Shaping a nanobody to the helical face of a B12-binding N-terminal domain

A helical surface that mixes leucine, isoleucine and methionine with polar and charged side chains poses a double problem: a binder must cover the nonpolar patches without leaving the groups beside them buried and unpaired. The target here, the B12-binding N-terminal domain-containing protein from Alkalibaculum, presents such a surface to a nanobody. All structures and outcomes described here are model predictions, and none comes from experiment.

Target sequence: MIDYEGFSKALGKLHEEEALRLAHEFINSDPNEEEEKLFMKAAQNGIDTVAEQFEMRKYSVGELIYAKEILSQIMDMILPKMHAVES

Starting nanobody: QVQLVESGGGSVQAGGSLRLSCAASGYTSSIQQMGWFRQAPGKEREGVAALSTGDGSTYYADSVKGRFTVSLDNAKNTVYLQMNSLKPEDTALYYCAAAHVVVGGSLFEALYFYWGQGTQVTVSA

Predicted starting complex, target first:
Amino acid sequence: MIDYEGFSKALGKLHEEEALRLAHEFINSDPNEEEEKLFMKAAQNGIDTVAEQFEMRKYSVGELIYAKEILSQIMDMILPKMHAVES
Amino acid sequence: QVQLVESGGGSVQAGGSLRLSCAASGYTSSIQQMGWFRQAPGKEREGVAALSTGDGSTYYADSVKGRFTVSLDNAKNTVYLQMNSLKPEDTALYYCAAAHVVVGGSLFEALYFYWGQGTQVTVSA
Repeated sequence: MIDYEGFSKALGKLHEEEALRLAHEFINSDPNEEEEKLFMKAAQNGIDTVAEQFEMRKYSVGELIYAKEILSQIMDMILPKMHAVES
Repeated sequence: QVQLVESGGGSVQAGGSLRLSCAASGYTSSIQQMGWFRQAPGKEREGVAALSTGDGSTYYADSVKGRFTVSLDNAKNTVYLQMNSLKPEDTALYYCAAAHVVVGGSLFEALYFYWGQGTQVTVSA
């Protein structure tokens, strides 16, 4: 079972090690296209939390940059192994 | 990896129009938002316009609303910036950028993953 909520939370809280661990578990589970869409939705939800924390002044620009760096590492890990989107 | 290539820059007199293009290649299906940024000499880079690739929502800086239009041609993986009623203040290096998430109109350049090399726009009085 892919832990979408756990991933979203880890990303929103900038818990890098946990976010990377969950992304690694996701891609190594050989996910289908629906699971891939759900994982990307969880990533979106995590980034929405980061944006909300920034708007509330609880995070600064440094936290935005860190969130992007975490997600960039995740995309580098997962995109080469995900299904191509049919055109 | 996603690569972005801008084109369409050039010189024009005030009141004129230009259309910028940004062709995307690589893992383009993973892109959720594309945006245009610009940097004038001696100034910080600023967001100009953006488009969500999912629902087609568009966002504009106040300084360009009503003059600039961002659009997407999905078949060509190309985003356009139509710039009308150009002013000398629009002179800048224009960059295309892409993100894996929707970042909305907040113009959070920090959340954009990929950047083009830029195309110069010069508007003379």

Both chains are numbered sequentially, without an antibody numbering scheme. At the start, CDR1 residues Y27 and S29 rest on target L79, P80 and V85. CDR3 supplies the rest of the interface through H100, V101, V102, F108 and F113. Each round substitutes nanobody residues in the reference, the best design so far.

Round 1 makes V101P and V102N in CDR3 and ranks far worse. In the reference, V101 packs against target Q44 and I47, and the V102 backbone hydrogen-bonds to Q44. The variant cannot be placed with confidence. Proline may distort this segment, though either substitution could be responsible.

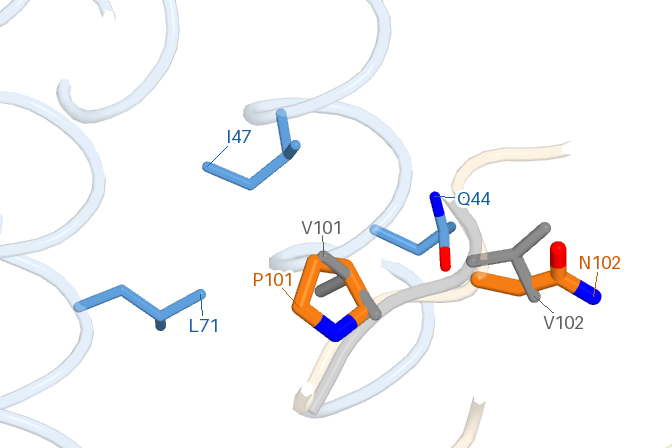
V101P and V102N, laid onto the earlier pose near target Q44, I47 and L71, with old side chains gray, new ones orange and target residues blue. Each close-up shows one of several predicted models, with close polar atoms joined by dashes; the text follows the consensus of the predictions, so the two can differ.

Round 2 pairs F108K with L111W in CDR3 and is computed to be highly unfavorable. F108 lies against target A51, F54 and L64, while L111 grazes I47, L64 and K68. No reliable pose remains. A charge on this nonpolar patch and extra bulk beside it are both plausible causes.

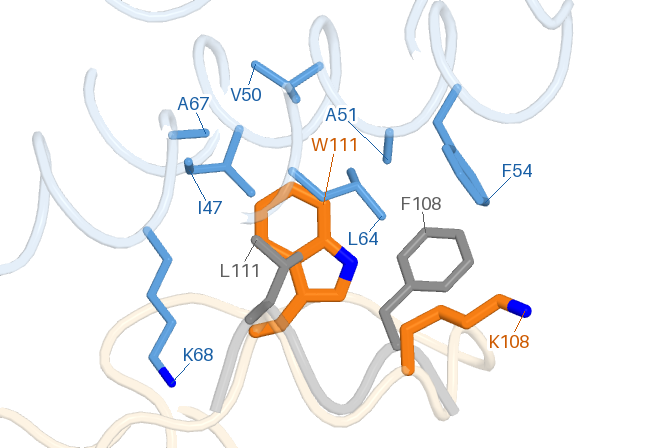
F108K and L111W near target I47, A51, F54, L64 and K68.

Y27R in CDR1 and V101L in CDR3, tried in round 3, are predicted to diminish binding sharply. The pair replaces the ring on target L79 and P80 with a charged chain and enlarges the residue on Q44 and I47. The resulting pose is too uncertain to show which matters.

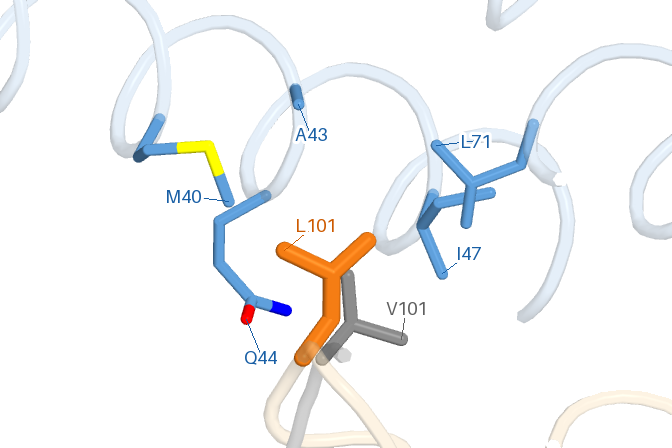
V101L near target Q44, I47 and L71.

Round 4 tests Y27D alone, and it ranks far worse. Tyrosine covers target L79 and P80, whereas aspartate keeps no stable contact. A short, charged side chain is probably a poor substitute for a ring on this nonpolar surface.

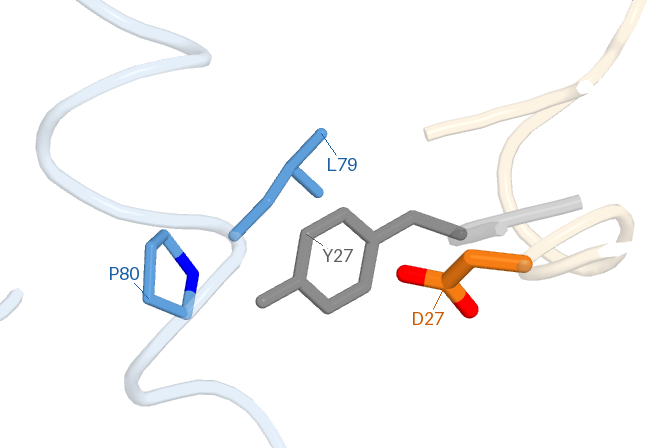
Y27D beside target L79 and P80.

In round 5, V101Q is computed to be unfavorable. Glutamine retains the packing on target Q44 and I47, adds A43 and hydrogen-bonds to the Q44 backbone, while nanobody A110 gains target L64. The added contacts do not explain the decline, although compact valine may simply fit better than a flexible, polar chain.

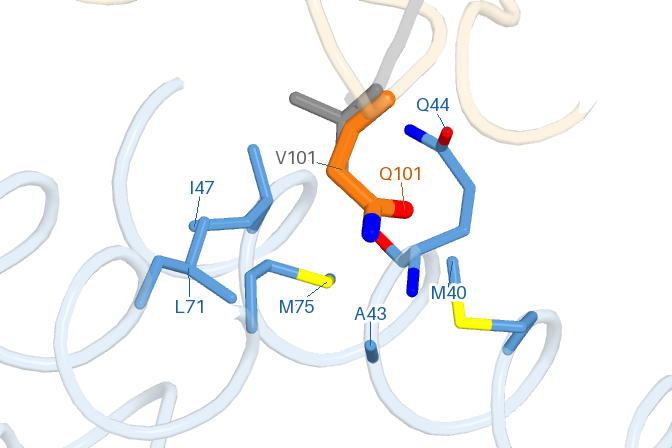
V101Q among target A43, Q44 and I47.

Round 6 introduces F108R and L111P, which are predicted to diminish binding greatly. The model finds no trustworthy arrangement to replace the packing of F108 on target A51, F54 and L64. As in round 2, a positive charge arrives just as L111 is lost, so the two effects cannot be separated.

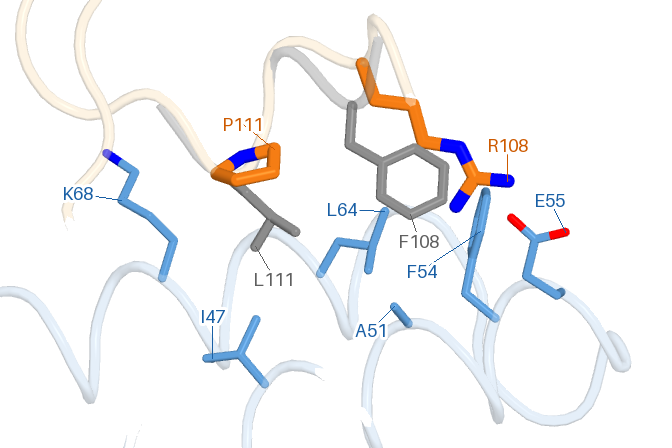
F108R and L111P, laid onto the earlier pose near target I47, A51, F54 and L64.

H100L, the CDR3 substitution of round 7, ranks far worse. Histidine packs on target M75, but with leucine the complex has no dependable pose. Hydrophobicity alone seems insufficient here, and the flat shape of the ring may matter.

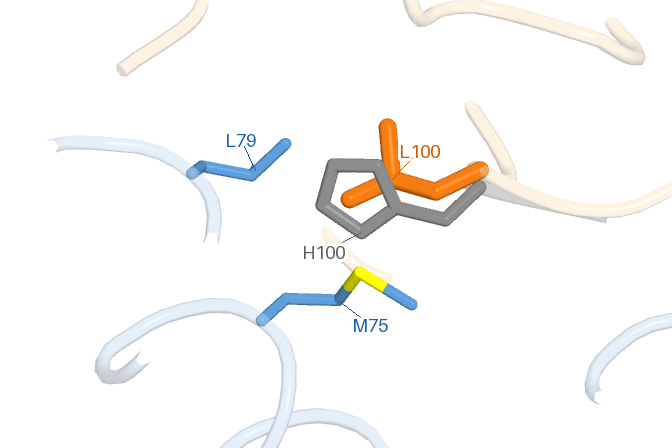
H100L near target M75 and L79.

Round 8 combines V102M and S106H in CDR3 and ranks about level with the reference. Methionine keeps the backbone hydrogen bond to target Q44 and also packs against that residue, while H106 loses the serine's faint contact with E55. Small gains elsewhere, on target L64 and V85, bring no net benefit. A bond made by the backbone can evidently survive a change of side chain. The reference remains the starting design.

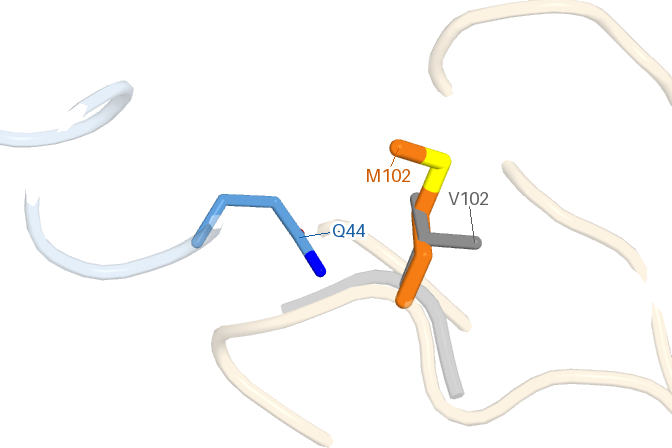
V102M beside target Q44.

In round 9, G104K and F113S in CDR3 are predicted to boost binding. Position 104 has no lasting contact before or after. At 113, a ring lying across target K68, L71 and S72 gives way to a hydroxyl that hydrogen-bonds to S72. Nanobody H100, A110 and L111 gain packing on target L71, L64 and I47, respectively, while S29 loses its packing on V85. The smaller residue may let the loop settle closer, but its effect is not isolated. Both substitutions enter the reference.

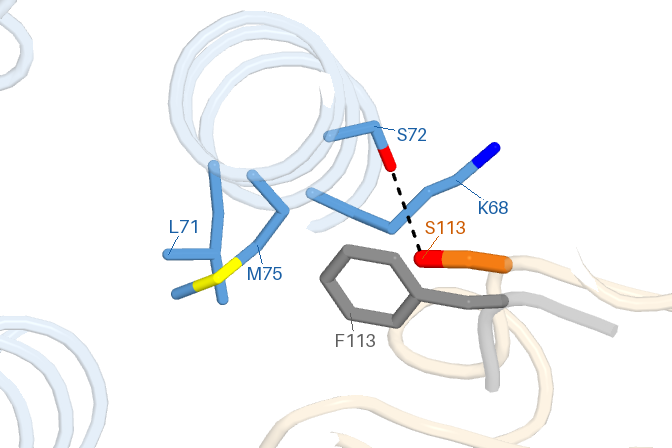
F113S near target K68, L71 and S72.

Round 10 makes S29M and S30G in CDR1, with essentially no change in rank. S29, which now hydrogen-bonds to the backbone of target A84, becomes a methionine lying against M82, H83 and A84. Glycine at 30 only brushes M40 and L79, where serine packed on L79. Gains and losses may cancel, and neither substitution is kept.

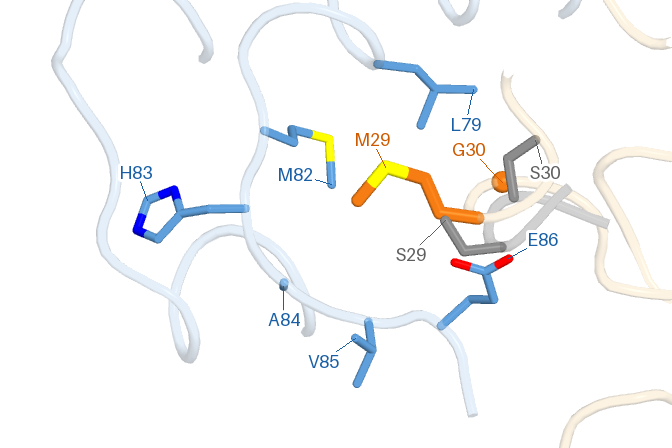
S29M and S30G near target L79, M82, H83 and A84.

The CDR3 pair in round 11, V102P and A110L, is computed to be strongly unfavorable, and its pose is unreliable. Proline could disturb the backbone that bonds to target Q44, and leucine could be too large where alanine already meets L64.

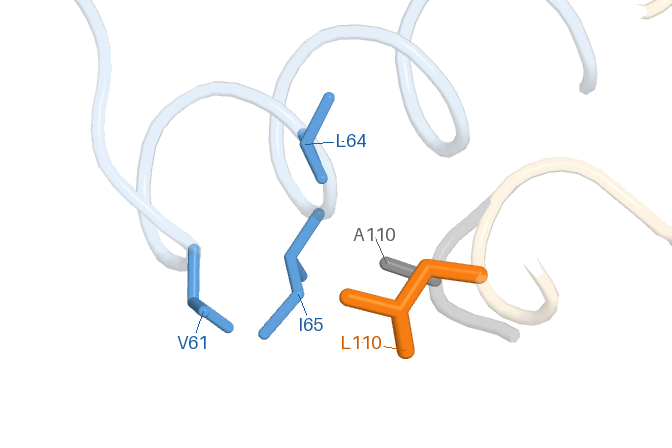
A110L near target V61, L64 and I65.

Round 12 brings H100N and Y112K into CDR3 and ranks far worse. Position 100 moves from target L71 and M75 to M75 and L79. Lysine, replacing a tyrosine that grazed K68, packs on M75 and forms a salt bridge with D76. The nanobody shifts, gaining some packing on L71 and K68 but losing the F108 contact with target F54 and the S113 bond to S72. The new ion pair apparently cannot offset these changes.

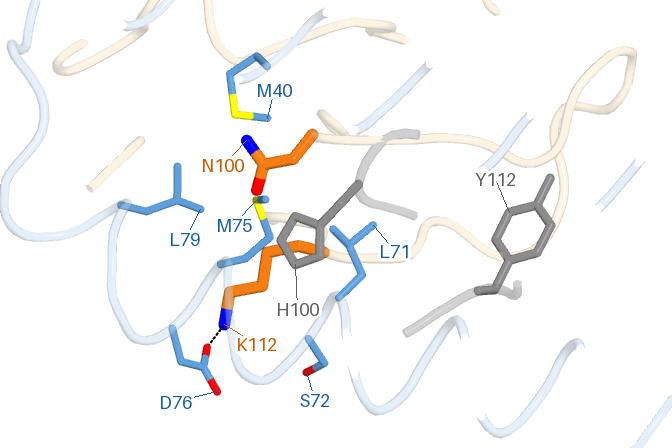
H100N and Y112K near target L71, M75, D76 and L79.

Y114W, at the end of CDR3, is predicted to diminish binding in round 13. Neither ring touches the target consistently. Nanobody V101 gains target L71 and Y27 loses P80, so any effect is probably indirect.

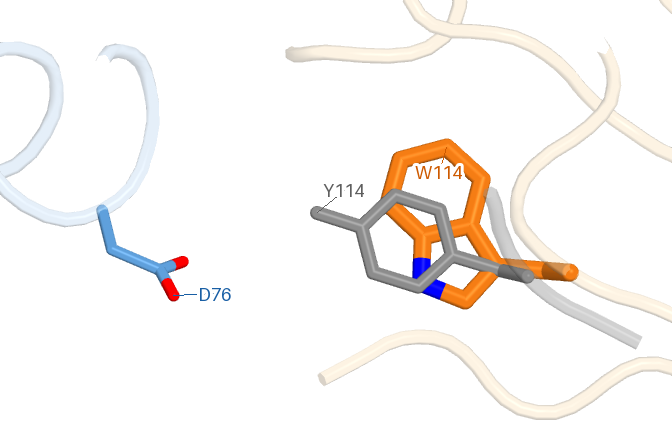
Y114W with target D76.

Round 14 tries S30V in CDR1, which ranks worse. Both residues pack on target L79, but with valine present, nanobody H100 loses target L71. Branching close to the backbone may alter how the two loops sit together.

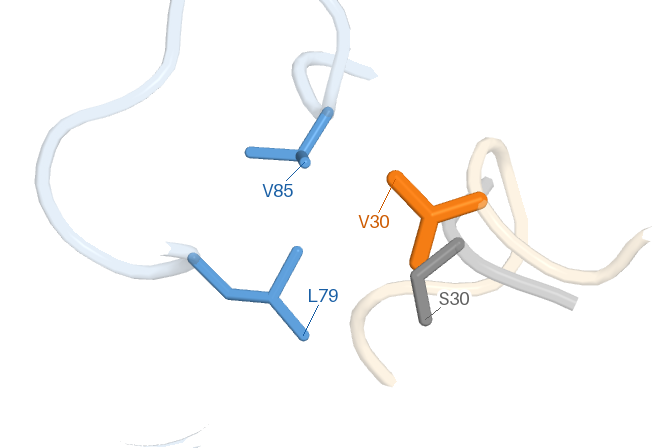
S30V near target L79 and V85.

In round 15, Y27M and H100M are computed to be very unfavorable. Y27, now covering target L79, P80 and V85, becomes a methionine that reaches only L79. M100 keeps L71 and M75 and adds S72, but nanobody S113 loses its bond to that serine. Flexible chains seem poor replacements for these rings, though the share of each is unknown.

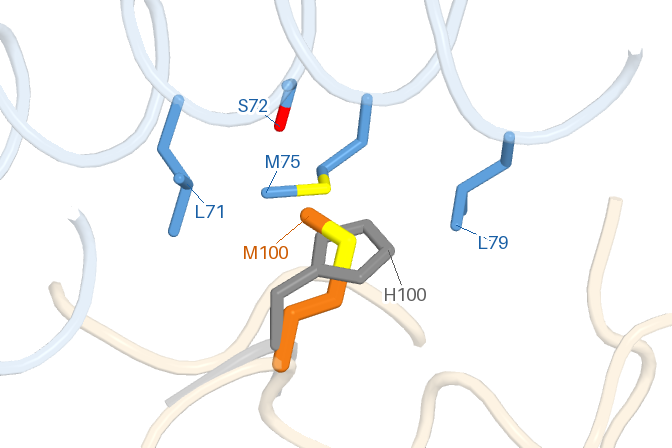
H100M near target L71, S72 and M75.

Round 16 makes H100W, and the design ranks better. Tryptophan retains the histidine's contacts with target L71 and M75 and extends to L79, on which nanobody S30 stops packing. These residues lie on successive helical turns, forming a nonpolar stripe that a broad, rigid indole appears well suited to cover. That reading also fits the poor results with leucine, asparagine and methionine, none of which has a ring. W100 is carried forward.

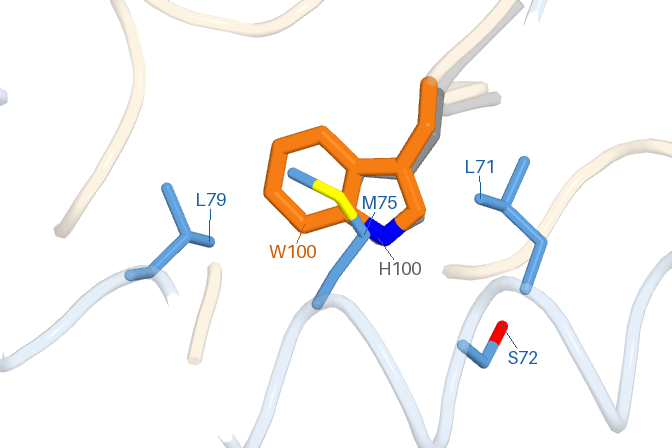
H100W against target L71, M75 and L79.

K104R and F108Q, in round 17, are predicted to boost binding. Arginine forms a salt bridge with target D48 where lysine had no steady partner, perhaps because its guanidinium group pairs well with a carboxylate. F108 no longer holds a stable contact in this reference, so its replacement may cost little, and glutamine packs on L64. Neither can take sole credit, and both join the reference.

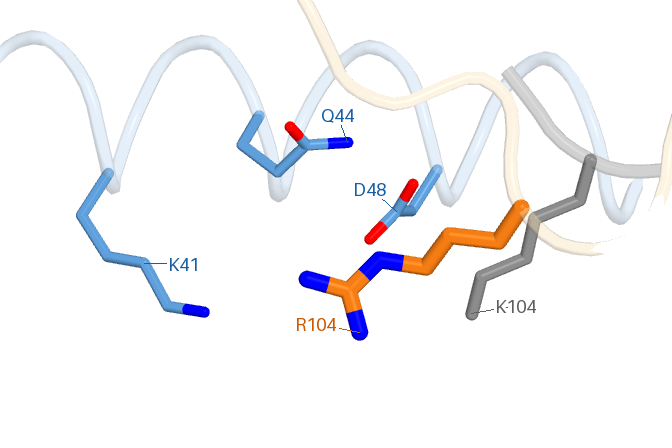
K104R near target K41, Q44 and D48.

Round 18 substitutes T28N and S30P in CDR1 and ranks far worse. T28 hydrogen-bonds to target S87, whereas asparagine only skims L79, A84 and V85. Proline packs on M75 and L79, where serine made light contact with L79 and A84. However, nanobody G26 loses its backbone bond to S87, and framework Q1 lets go of D76. The loop appears to trade its polar anchors for less useful packing.

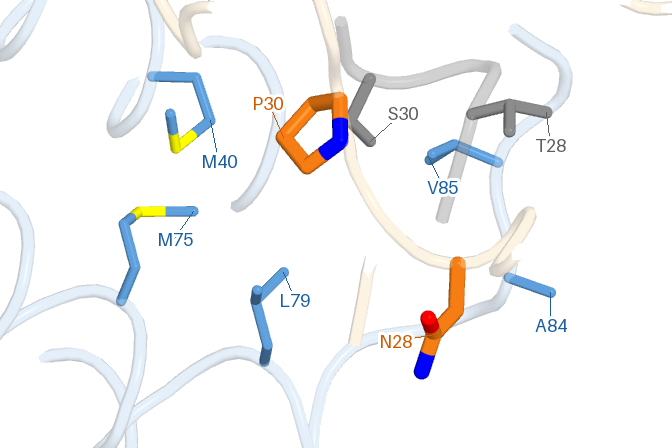
T28N and S30P near target M75, L79, A84 and V85, with the old binder laid onto the new pose.

In round 19, W100H and Y112F are predicted to diminish binding severely. Histidine touches only target M75, giving up L71 and L79, while F112 grazes K68 just as tyrosine did. Nanobody S30 and Q108 gain target L79 and F54, and Q1 loses its bond to the D76 backbone. Given round 16, the smaller ring is the likelier cause, although Y112F may contribute.

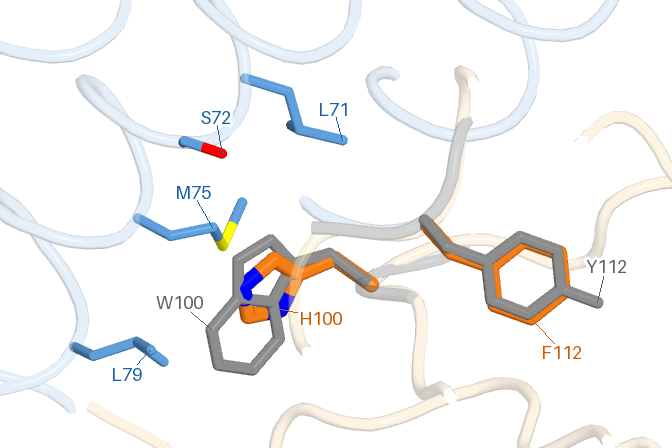
W100H and Y112F near target L71, M75 and L79.

The best design overall is the reference from round 17, which differs from the start by H100W, G104R, F108Q and F113S. It ranks far better than the starting nanobody, and its interface is predicted with confidence.

Final nanobody: QVQLVESGGGSVQAGGSLRLSCAASGYTSSIQQMGWFRQAPGKEREGVAALSTGDGSTYYADSVKGRFTVSLDNAKNTVYLQMNSLKPEDTALYYCAAAWVVVRGSLQEALYSYWGQGTQVTVSA

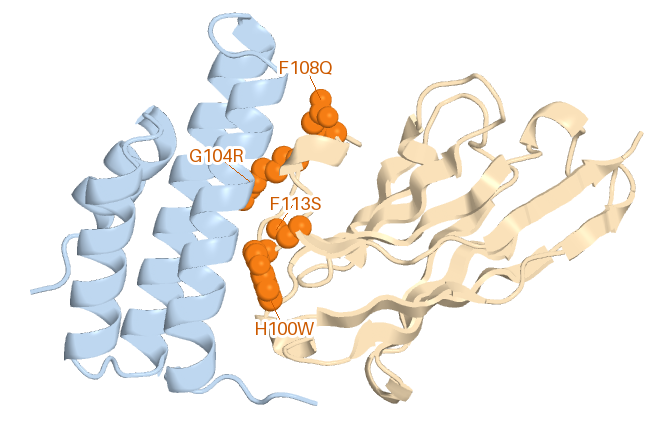
The whole final complex, with the target pale blue, the nanobody pale orange and the side chains that differ from the start as orange spheres.

The predictions favor a binder that covers this target's nonpolar patches and pairs with the polar groups around them. The clearest preferences, each supported by a single substitution, are tryptophan at 100 across target L71, M75 and L79, tyrosine over aspartate at 27 on L79, and valine over glutamine at 101 on Q44 and I47. Nanobody Q108, A110 and L111 together cover target L64, with L111 also reaching I47.

Around this core, the favored design places arginine at 104 opposite target D48 and a small hydroxyl at 113 opposite S72, although both arrived in paired substitutions. It also keeps hydrogen bonds from the V102 backbone to target Q44, from G26 and T28 to S87, and from Q1 to D76. The predictions argue against losing the rings at 27 and 100, placing valine at 30 or enlarging Y114. With less certainty, they disfavor proline in the contacting loops and a positive charge at 108 combined with the loss of L111. Extra contacts alone are a poor guide, since several variants gain them and still rank worse.